The target is an acyl carrier protein from Streptomyces.

Target sequence: MPTDTEPAMPTDSGVPTDAEPVDSRSMAVDCGSMAVDVARIVADLLDVDQAGLTPATLLADIEGWDSVNQLRLLLHLERDLSAPLDYDRFLSAASLADLVLLARHTAAGTA

Starting nanobody, numbered sequentially along the chain: DVQLVESGGGLVQPGGSLRLSCAASESTFSRFSMAWYRQGPGEQRELVAVITSGGKTNYADSVKGRFTISRDNAKNMVYLLMSNLRPEDTAVYYCNRSSTGPWGQGTQVTVSS

This is the structural model for those sequences.
Amino acid sequence: MPTDTEPAMPTDSGVPTDAEPVDSRSMAVDCGSMAVDVARIVADLLDVDQAGLTPATLLADIEGWDSVNQLRLLLHLERDLSAPLDYDRFLSAASLADLVLLARHTAAGTA
Amino acid sequence: DVQLVESGGGLVQPGGSLRLSCAASESTFSRFSMAWYRQGPGEQRELVAVITSGGKTNYADSVKGRFTISRDNAKNMVYLLMSNLRPEDTAVYYCNRSSTGPWGQGTQVTVSS
Repeated sequence: MPTDTEPAMPTDSGVPTDAEPVDSRSMAVDCGSMAVDVARIVADLLDVDQAGLTPATLLADIEGWDSVNQLRLLLHLERDLSAPLDYDRFLSAASLADLVLLARHTAAGTA
Repeated sequence: DVQLVESGGGLVQPGGSLRLSCAASESTFSRFSMAWYRQGPGEQRELVAVITSGGKTNYADSVKGRFTISRDNAKNMVYLLMSNLRPEDTAVYYCNRSSTGPWGQGTQVTVSS
């Protein structure tokens, strides 16, 4: 008979590098002993439902997004990643995917 | 242990100036963005200014053109120069290296004639 289809998380924090596209199940970034979940951080900061956030979500479309909350997000991400973010790339981020890619780059420890 | 100590607050007349200081004991201070927040009477704490590890700055609209954030990484210090102060700037001011606590005692700024 056909193989069992299991929607388990075989591709969660184990997904290799920041070179890959972002999908809705991989917005967490592995950072040493814990994962940095970019969508959860954004949802918590803006007090919105994380379930409604996808990689394609534009930051400017999220309720409560403004320049002040953008700066709060910078501070929160740097704390959780334990590393400075590239400021120009951070300001240029338009979508959650952009933030995830930036966070992956930062967590990879390149400088 | 890590400490963030705010100082420089006081009573000042409208139009006056103050310079706030934030001293951090952490050796990695220069690697992180730092921020000033304030909390007025009966209000939530709000972000005032941010300075990145590389020295880029940004400000809340209510203080642009009047406040200047700066840092001295060799001394682990962050400053907030406040000019042309208004009564609505009255608050306890806090510094933080990120968006998390613990928060210090803060420094009270009171703008009143």

All structures and binding changes here are computed predictions, not measurements.

Trial 1. How does Gly54Gln/Lys56Gln, in the binder's CDR2, compare with the starting design?

Result: It outperforms the start in silico and becomes the template, the best design so far, on which further mutations are made. Lys56 lay against target Tyr87 and formed a salt bridge with Asp88; Gln56 keeps only the tyrosine contact. Position 54 has no stable partner before or after. The contacts do not explain the gain, but the salt bridge appears dispensable.

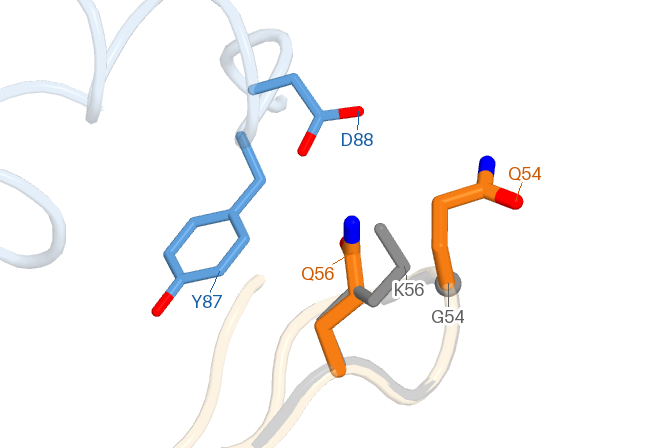
Lys56Gln/Gly54Gln near target Tyr87 and Asp88, with old side chains in gray, new ones in orange and target residues in blue. Each close-up shows one of several predicted models, with close polar atoms joined by dashes; some don't hold up in repeat predictions, and the text doesn't count them.

Trial 2. What follows from Phe32Pro/Ser98Arg, in CDR1 and CDR3?

Result: Predicted binding is greatly reduced, and the binder can no longer be placed reliably. Phe32 rested on target loop residue Ser82, and Ser98 on Arg79 in the preceding helix. Proline removes the aromatic ring and constrains the backbone, while arginine brings positive charge toward Arg79. Either could be responsible.

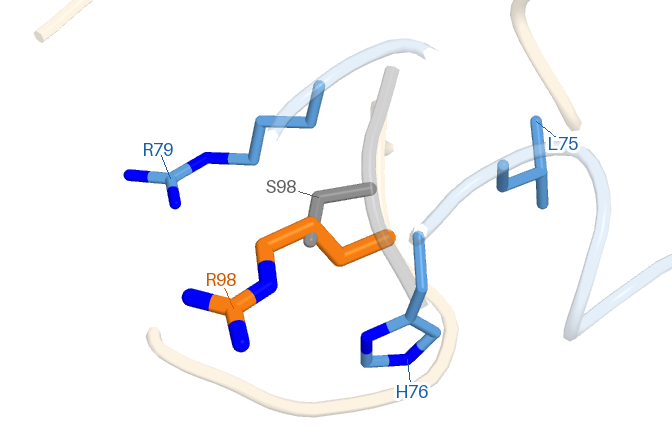
Ser98Arg with target Leu75, His76 and Arg79.

Trial 3. What is the effect of Ala35Asp/Val50Leu, in CDR1 and CDR2?

Result: The pair is strongly disfavored by the calculation, which finds no dependable binding mode. Ala35 and Val50 met Leu75 and Leu71, neighbors on one face of a target helix. Burying a carboxylate against leucine is probably costly, and the longer side chain at 50 may crowd the patch.

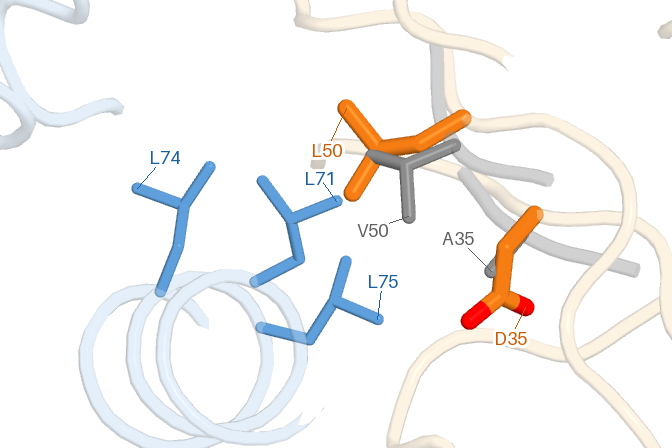
Val50Leu/Ala35Asp with target Leu71, Leu74 and Leu75.

Trial 4. How does the binder respond to Arg31Ile/Ser98Asn/Ser99Gly?

Result: Predicted binding is essentially unchanged, and the template stays. Arg31 in CDR1 grazed target Ser82, Ala83, Pro84 and Thr110, whereas isoleucine grazes only Pro84. Asn98 lies against Arg79 as serine did, and Gly99 gives up serine's contact with Arg72. The lost contacts may matter little, or the effects may cancel.

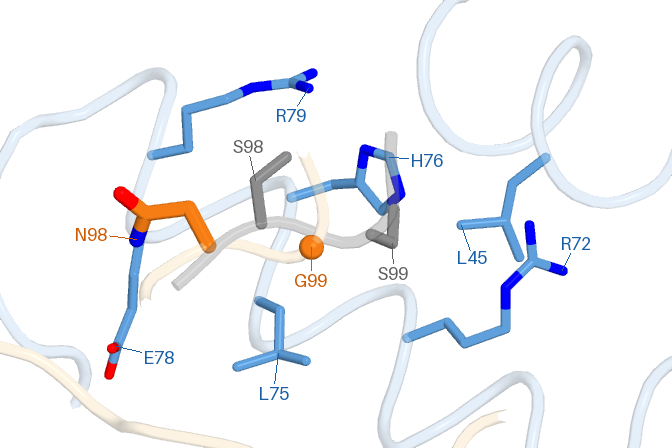
Ser98Asn/Ser99Gly with target Arg72, Leu75, His76, Glu78 and Arg79.

Trial 5. What happens with Ser33Asp/Thr52Ser, in CDR1 and CDR2?

Result: This is predicted to be highly damaging, leaving the binder's position uncertain. Ser33 hydrogen-bonded to target Glu78 through both side chain and backbone, and aspartate would probably repel that carboxylate. Serine at 52 also lacks the methyl group that threonine could offer target Tyr87.

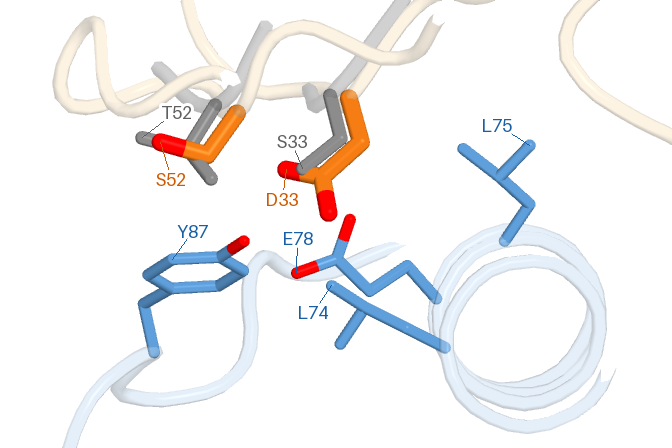
Ser33Asp/Thr52Ser with target Leu74, Leu75, Glu78 and Tyr87.

Trial 6. Where does Asn58Pro/Ser98Gly/Gly101Ala leave the design?

Result: It is expected to enhance affinity and becomes the new template. Pro58 in CDR2 keeps asparagine's contact with target Leu71 but loses its hydrogen bond to Tyr87, while binder Gln54 gains one to the Tyr87 backbone. In CDR3, Gly98 only brushes Leu75 and Arg79, and position 101 stays marginally in touch with Arg79. A nonpolar ring beside Leu71 may help, though the three mutations share the credit.

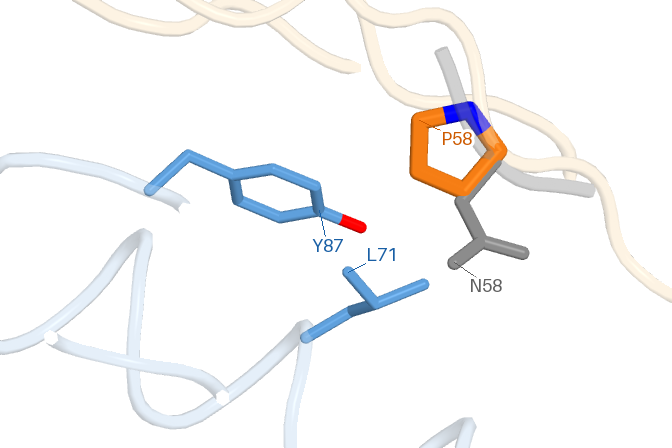
Asn58Pro with target Leu71 and Tyr87.

Trial 7. How does Phe32Leu/Ser33Leu/Gly98Val fare?

Result: It underperforms severely in silico, with no trustworthy complex. In the template, Phe32 covers target Ser82 and Ala83, Ser33 bonds to Glu78, and Gly98 skims Leu75 and Arg79. Leu33 has no hydroxyl to offer Glu78, and added bulk at 33 or 98 may obstruct the approach to the helix.

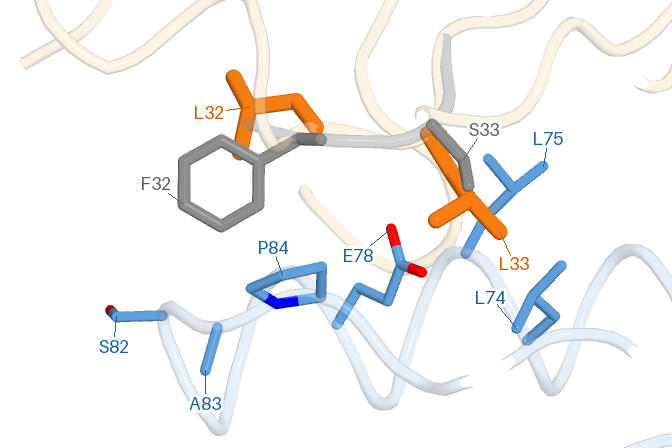
Ser33Leu/Phe32Leu laid onto the earlier design's pose, with target Leu74, Leu75, Glu78, Ser82, Ala83 and Pro84.

Trial 8. What does Arg97His/Gly98Arg/Thr100Arg do in CDR3?

Result: Predicted binding is reduced. His97 removes a positive charge that sat near target Arg79, but Arg98 places another directly against it. Arg100 loses threonine's light contacts with His76 and Arg79 and finds no lasting substitute. Adding arginines near this basic stretch of the target plausibly outweighs any relief at 97.

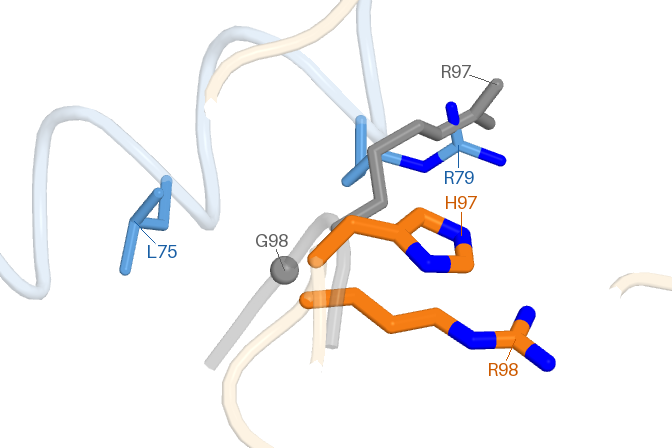
Gly98Arg/Arg97His with target Leu75 and Arg79.

Trial 9. What comes of Arg31Phe/Gln56Tyr/Asn96Glu, with a mutation in each CDR?

Result: The calculation disfavors it. Tyr56 retains the contact with target Tyr87 and adds a hydrogen bond to Asp88, while Phe31, like arginine, only grazes Pro84. Asn96 hydrogen-bonded to Arg79, but Glu96 scarcely reaches it despite the complementary charge. Losing that bond may cost more than the new one supplies.

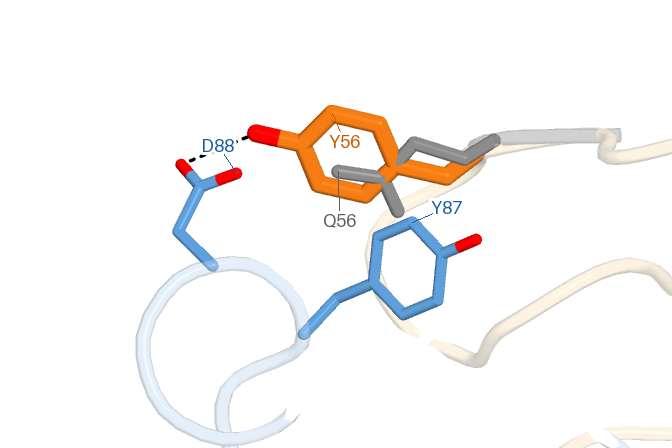
Gln56Tyr with target Tyr87 and Asp88.

Trial 10. How does Arg31Tyr/Gln56Thr/Thr100Asp compare with the template?

Result: It is expected to reduce affinity. Tyr31 remains at the fringe of target Pro84, and Thr56 still meets Tyr87. Asp100 trades threonine's light contacts with His76 and Arg79 for a hydrogen bond to His76, and binder Ser99 gains one there too. The contacts do not account for the decline, and extra hydrogen bonds evidently guarantee no gain.

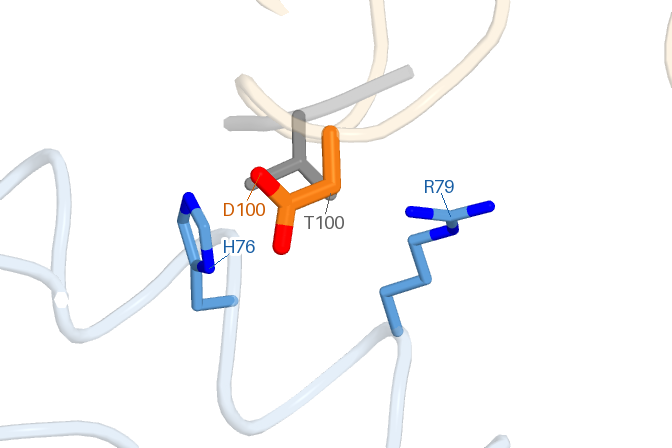
Thr100Asp with target His76 and Arg79.

Trial 11. What is the outcome of Ser33His/Gly98Val/Ser99His?

Result: Predicted binding falls sharply, and no convincing arrangement emerges. Ser33 bonded to target Glu78, Gly98 lay near Leu75 and Arg79, and Ser99 touched Arg72 and hydrogen-bonded to its backbone. All three replacements are larger, so crowding along the helix is a reasonable guess.

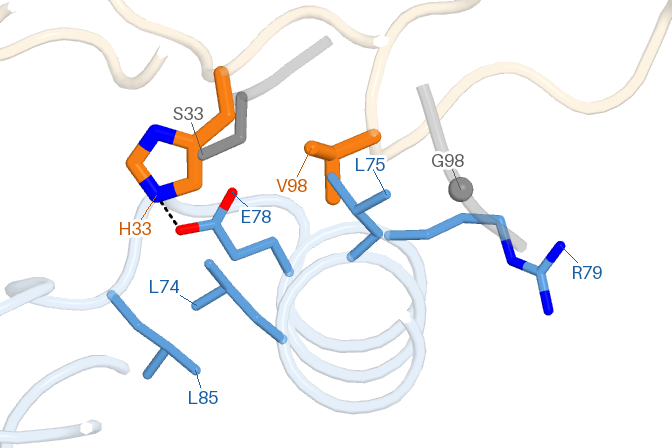
Ser33His/Gly98Val with target Leu74, Leu75, Glu78, Arg79 and Leu85.

Trial 12. What does the calculation make of Ser33Tyr/Thr52Ser?

Result: It strongly disfavors the pair and cannot settle on a complex. Tyrosine keeps a hydroxyl, but probably holds it too far out to reproduce serine's bond to target Glu78. Thr52Ser trims a side chain that touched Tyr87; as in trial 5, its effect cannot be separated from the mutation at 33.

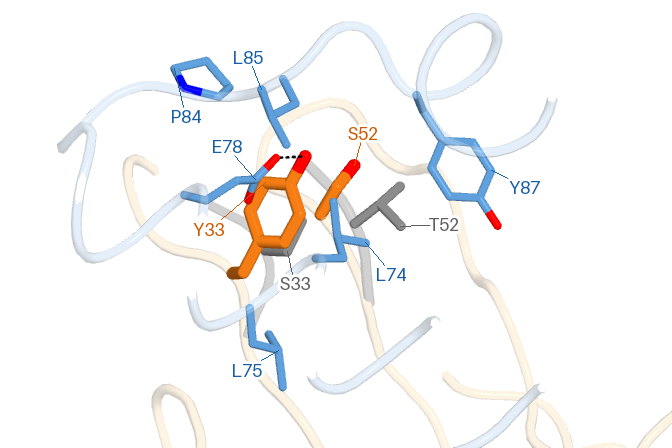
Ser33Tyr/Thr52Ser with target Leu74, Leu75, Glu78, Pro84, Leu85 and Tyr87.

Trial 13. How does the design take Arg31Gly/Gly98Leu/Thr100Phe?

Result: The combination is predicted to be very damaging. Position 31 still just grazes target Pro84. Leu98 and Phe100 turn light contacts into firmer ones with Arg79 and His76 respectively, and binder Ser99 now touches and hydrogen-bonds to His76. However, binder Ala35 loses Leu75, suggesting that a bulkier CDR3 eases the binder off the hydrophobic patch.

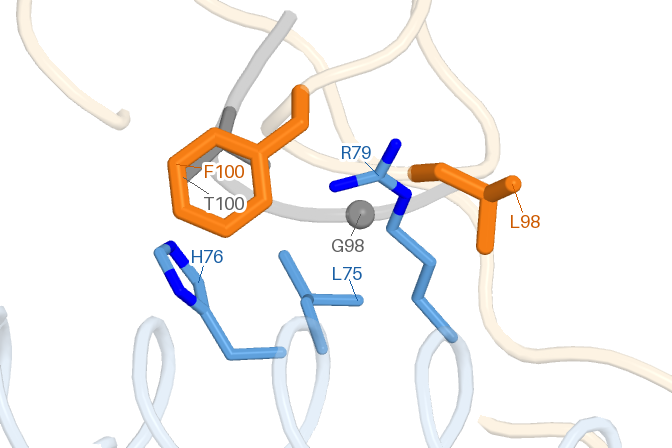
Thr100Phe/Gly98Leu with target Leu75, His76 and Arg79.

Trial 14. What changes with Arg31Pro/Thr52Val/Ala101Tyr?

Result: Predicted binding is improved, and this variant becomes the template. Pro31 settles against target Pro84, which arginine only grazed. Val52 keeps the Tyr87 contact, with a methyl in place of threonine's hydroxyl. Tyr101 has no stable partner where alanine brushed Arg79, but binder Thr100 now rests on that arginine. Better nonpolar fit at 31 and 52 is a plausible cause, though no mutation is isolated.

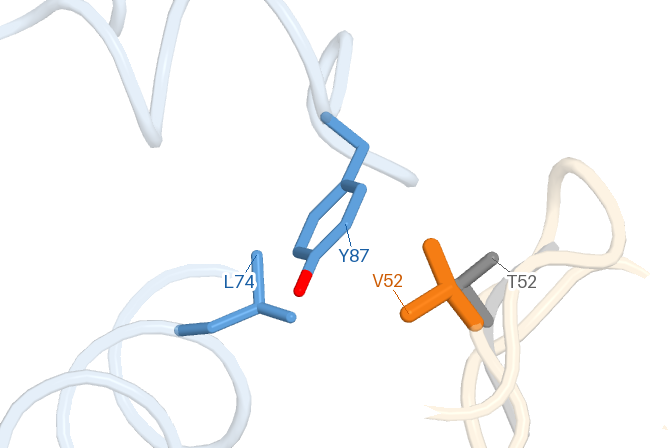
Thr52Val with target Leu74 and Tyr87.

Trial 15. How does Pro31Leu/Gln56Val/Thr100His perform?

Result: It underperforms the template in silico by a wide margin. Leu31 has only a glancing contact with target Pro84, and His100 leaves Arg79 to brush His76. Val56 maintains the Tyr87 contact, and binder Ser99 gains a hydrogen bond to His76. Looser contact at Pro84 and Arg79 may explain the drop.

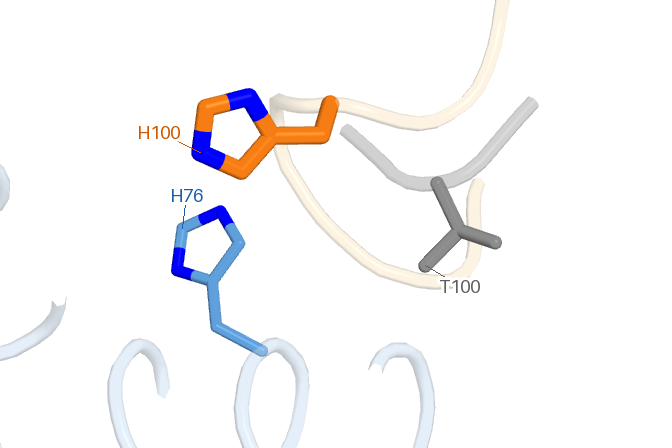
Thr100His with target His76, the old binder laid onto the new pose.

Trial 16. What is the consequence of Val52Trp/Gln56Trp/Thr100Lys?

Result: These mutations are expected to reduce affinity greatly. Both tryptophans keep the contact with target Tyr87, Trp52 also reaching Leu74 and Phe90, and Trp56 reaching Leu71 and Leu91. Yet binder Gln54 loses its bond to the Tyr87 backbone, and Lys100 sets a positive charge against Arg79, where threonine was neutral. Displacement of CDR2 and charge repulsion could both contribute.

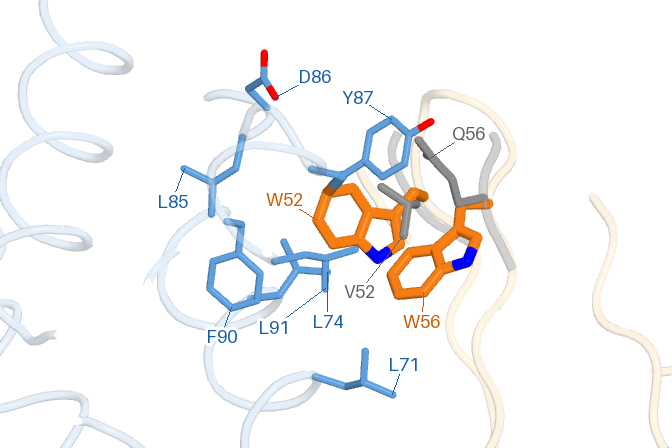
Val52Trp/Gln56Trp with target Leu71, Leu74, Leu85, Asp86, Tyr87, Phe90 and Leu91.

Trial 17. What happens with Pro31Arg/Val50Ile/Pro58Val?

Result: The variant is heavily disfavored by the calculation, and its placement is unreliable. Pro31 met target Pro84, Val50 met Leu71 and Leu75, and Pro58 met Leu71. Earlier templates docked with Arg31, so suspicion falls more on 50 and 58. Together with trial 3, this hints that position 50 has little spare room.

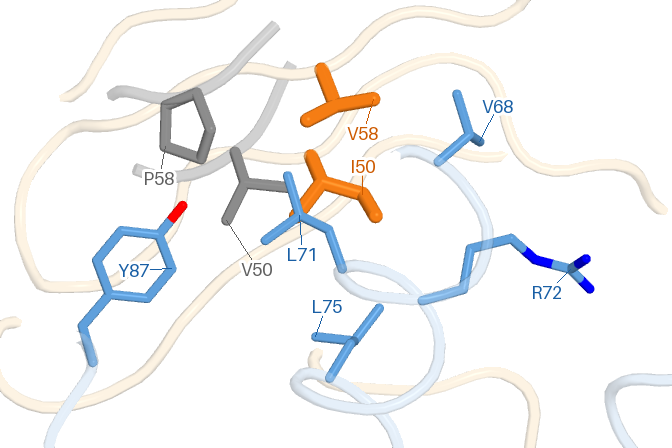
Val50Ile/Pro58Val with target Val68, Leu71, Arg72, Leu75 and Tyr87.

Trial 18. How does Ser33Val/Pro58Asn fare against the template?

Result: Predicted binding is reduced. Val33 lies against target Leu75 and Glu78 and preserves the backbone hydrogen bond to Glu78, but loses the side-chain bond. Asn58 touches Leu71, as proline did, and restores the bond to Tyr87. Valine seems small enough to fit at 33, so the cost may lie in the missing hydroxyl, the loss of Pro58, or both.

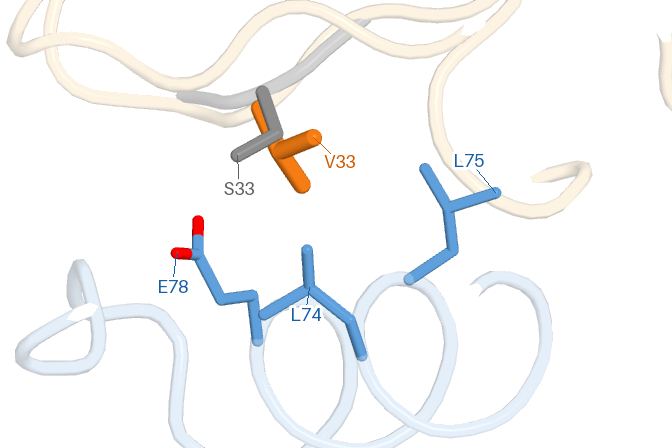
Ser33Val with target Leu74, Leu75 and Glu78.

The best design overall is that of trial 14, which carries Arg31Pro/Thr52Val/Gly54Gln/Lys56Gln/Asn58Pro/Ser98Gly/Gly101Tyr relative to the start. It far outperforms the starting nanobody in silico, and its interface is predicted with confidence.

Final sequence: DVQLVESGGGLVQPGGSLRLSCAASESTFSPFSMAWYRQGPGEQRELVAVIVSQGQTPYADSVKGRFTISRDNAKNMVYLLMSNLRPEDTAVYYCNRGSTYPWGQGTQVTVSS

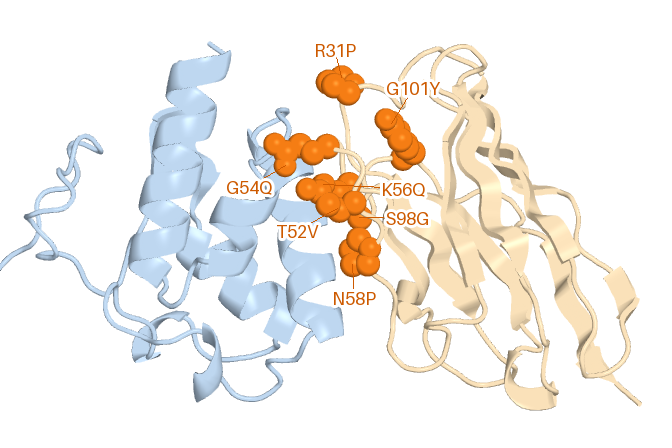
The final complex, with the target pale blue, the binder pale orange and side chains that differ from the start as orange spheres.

Against this target, the predictions favor a close nonpolar fit over the helix face bearing Val68, Leu71 and Leu75, supplied by binder Ala35, framework Leu47, Val50 and Pro58. Target Glu78 is best served by Ser33, which is small and bonds through both backbone and hydroxyl; every variant replacing it does worse. The target loop from Ser82 to Pro84 is covered by the rings of binder Phe32 and Pro31. Around target Tyr87, the favored arrangement is a compact Val52, a neutral Gln56 and a Gln54 that bonds to the backbone, with no salt bridge to Asp88 required. Beside target Arg79, small uncharged residues such as Gly98 and Thr100 do best.

The predictions argue against charge at binder position 35, larger side chains at 33 or 50, tryptophans at 52 and 56, and added bulk or positive charge at 98 and 100. Extra hydrogen bonds to target His76 or Asp88 do not rescue the variants that make them. Because every trial combines mutations, these preferences are inferred from patterns and are not established for single residues.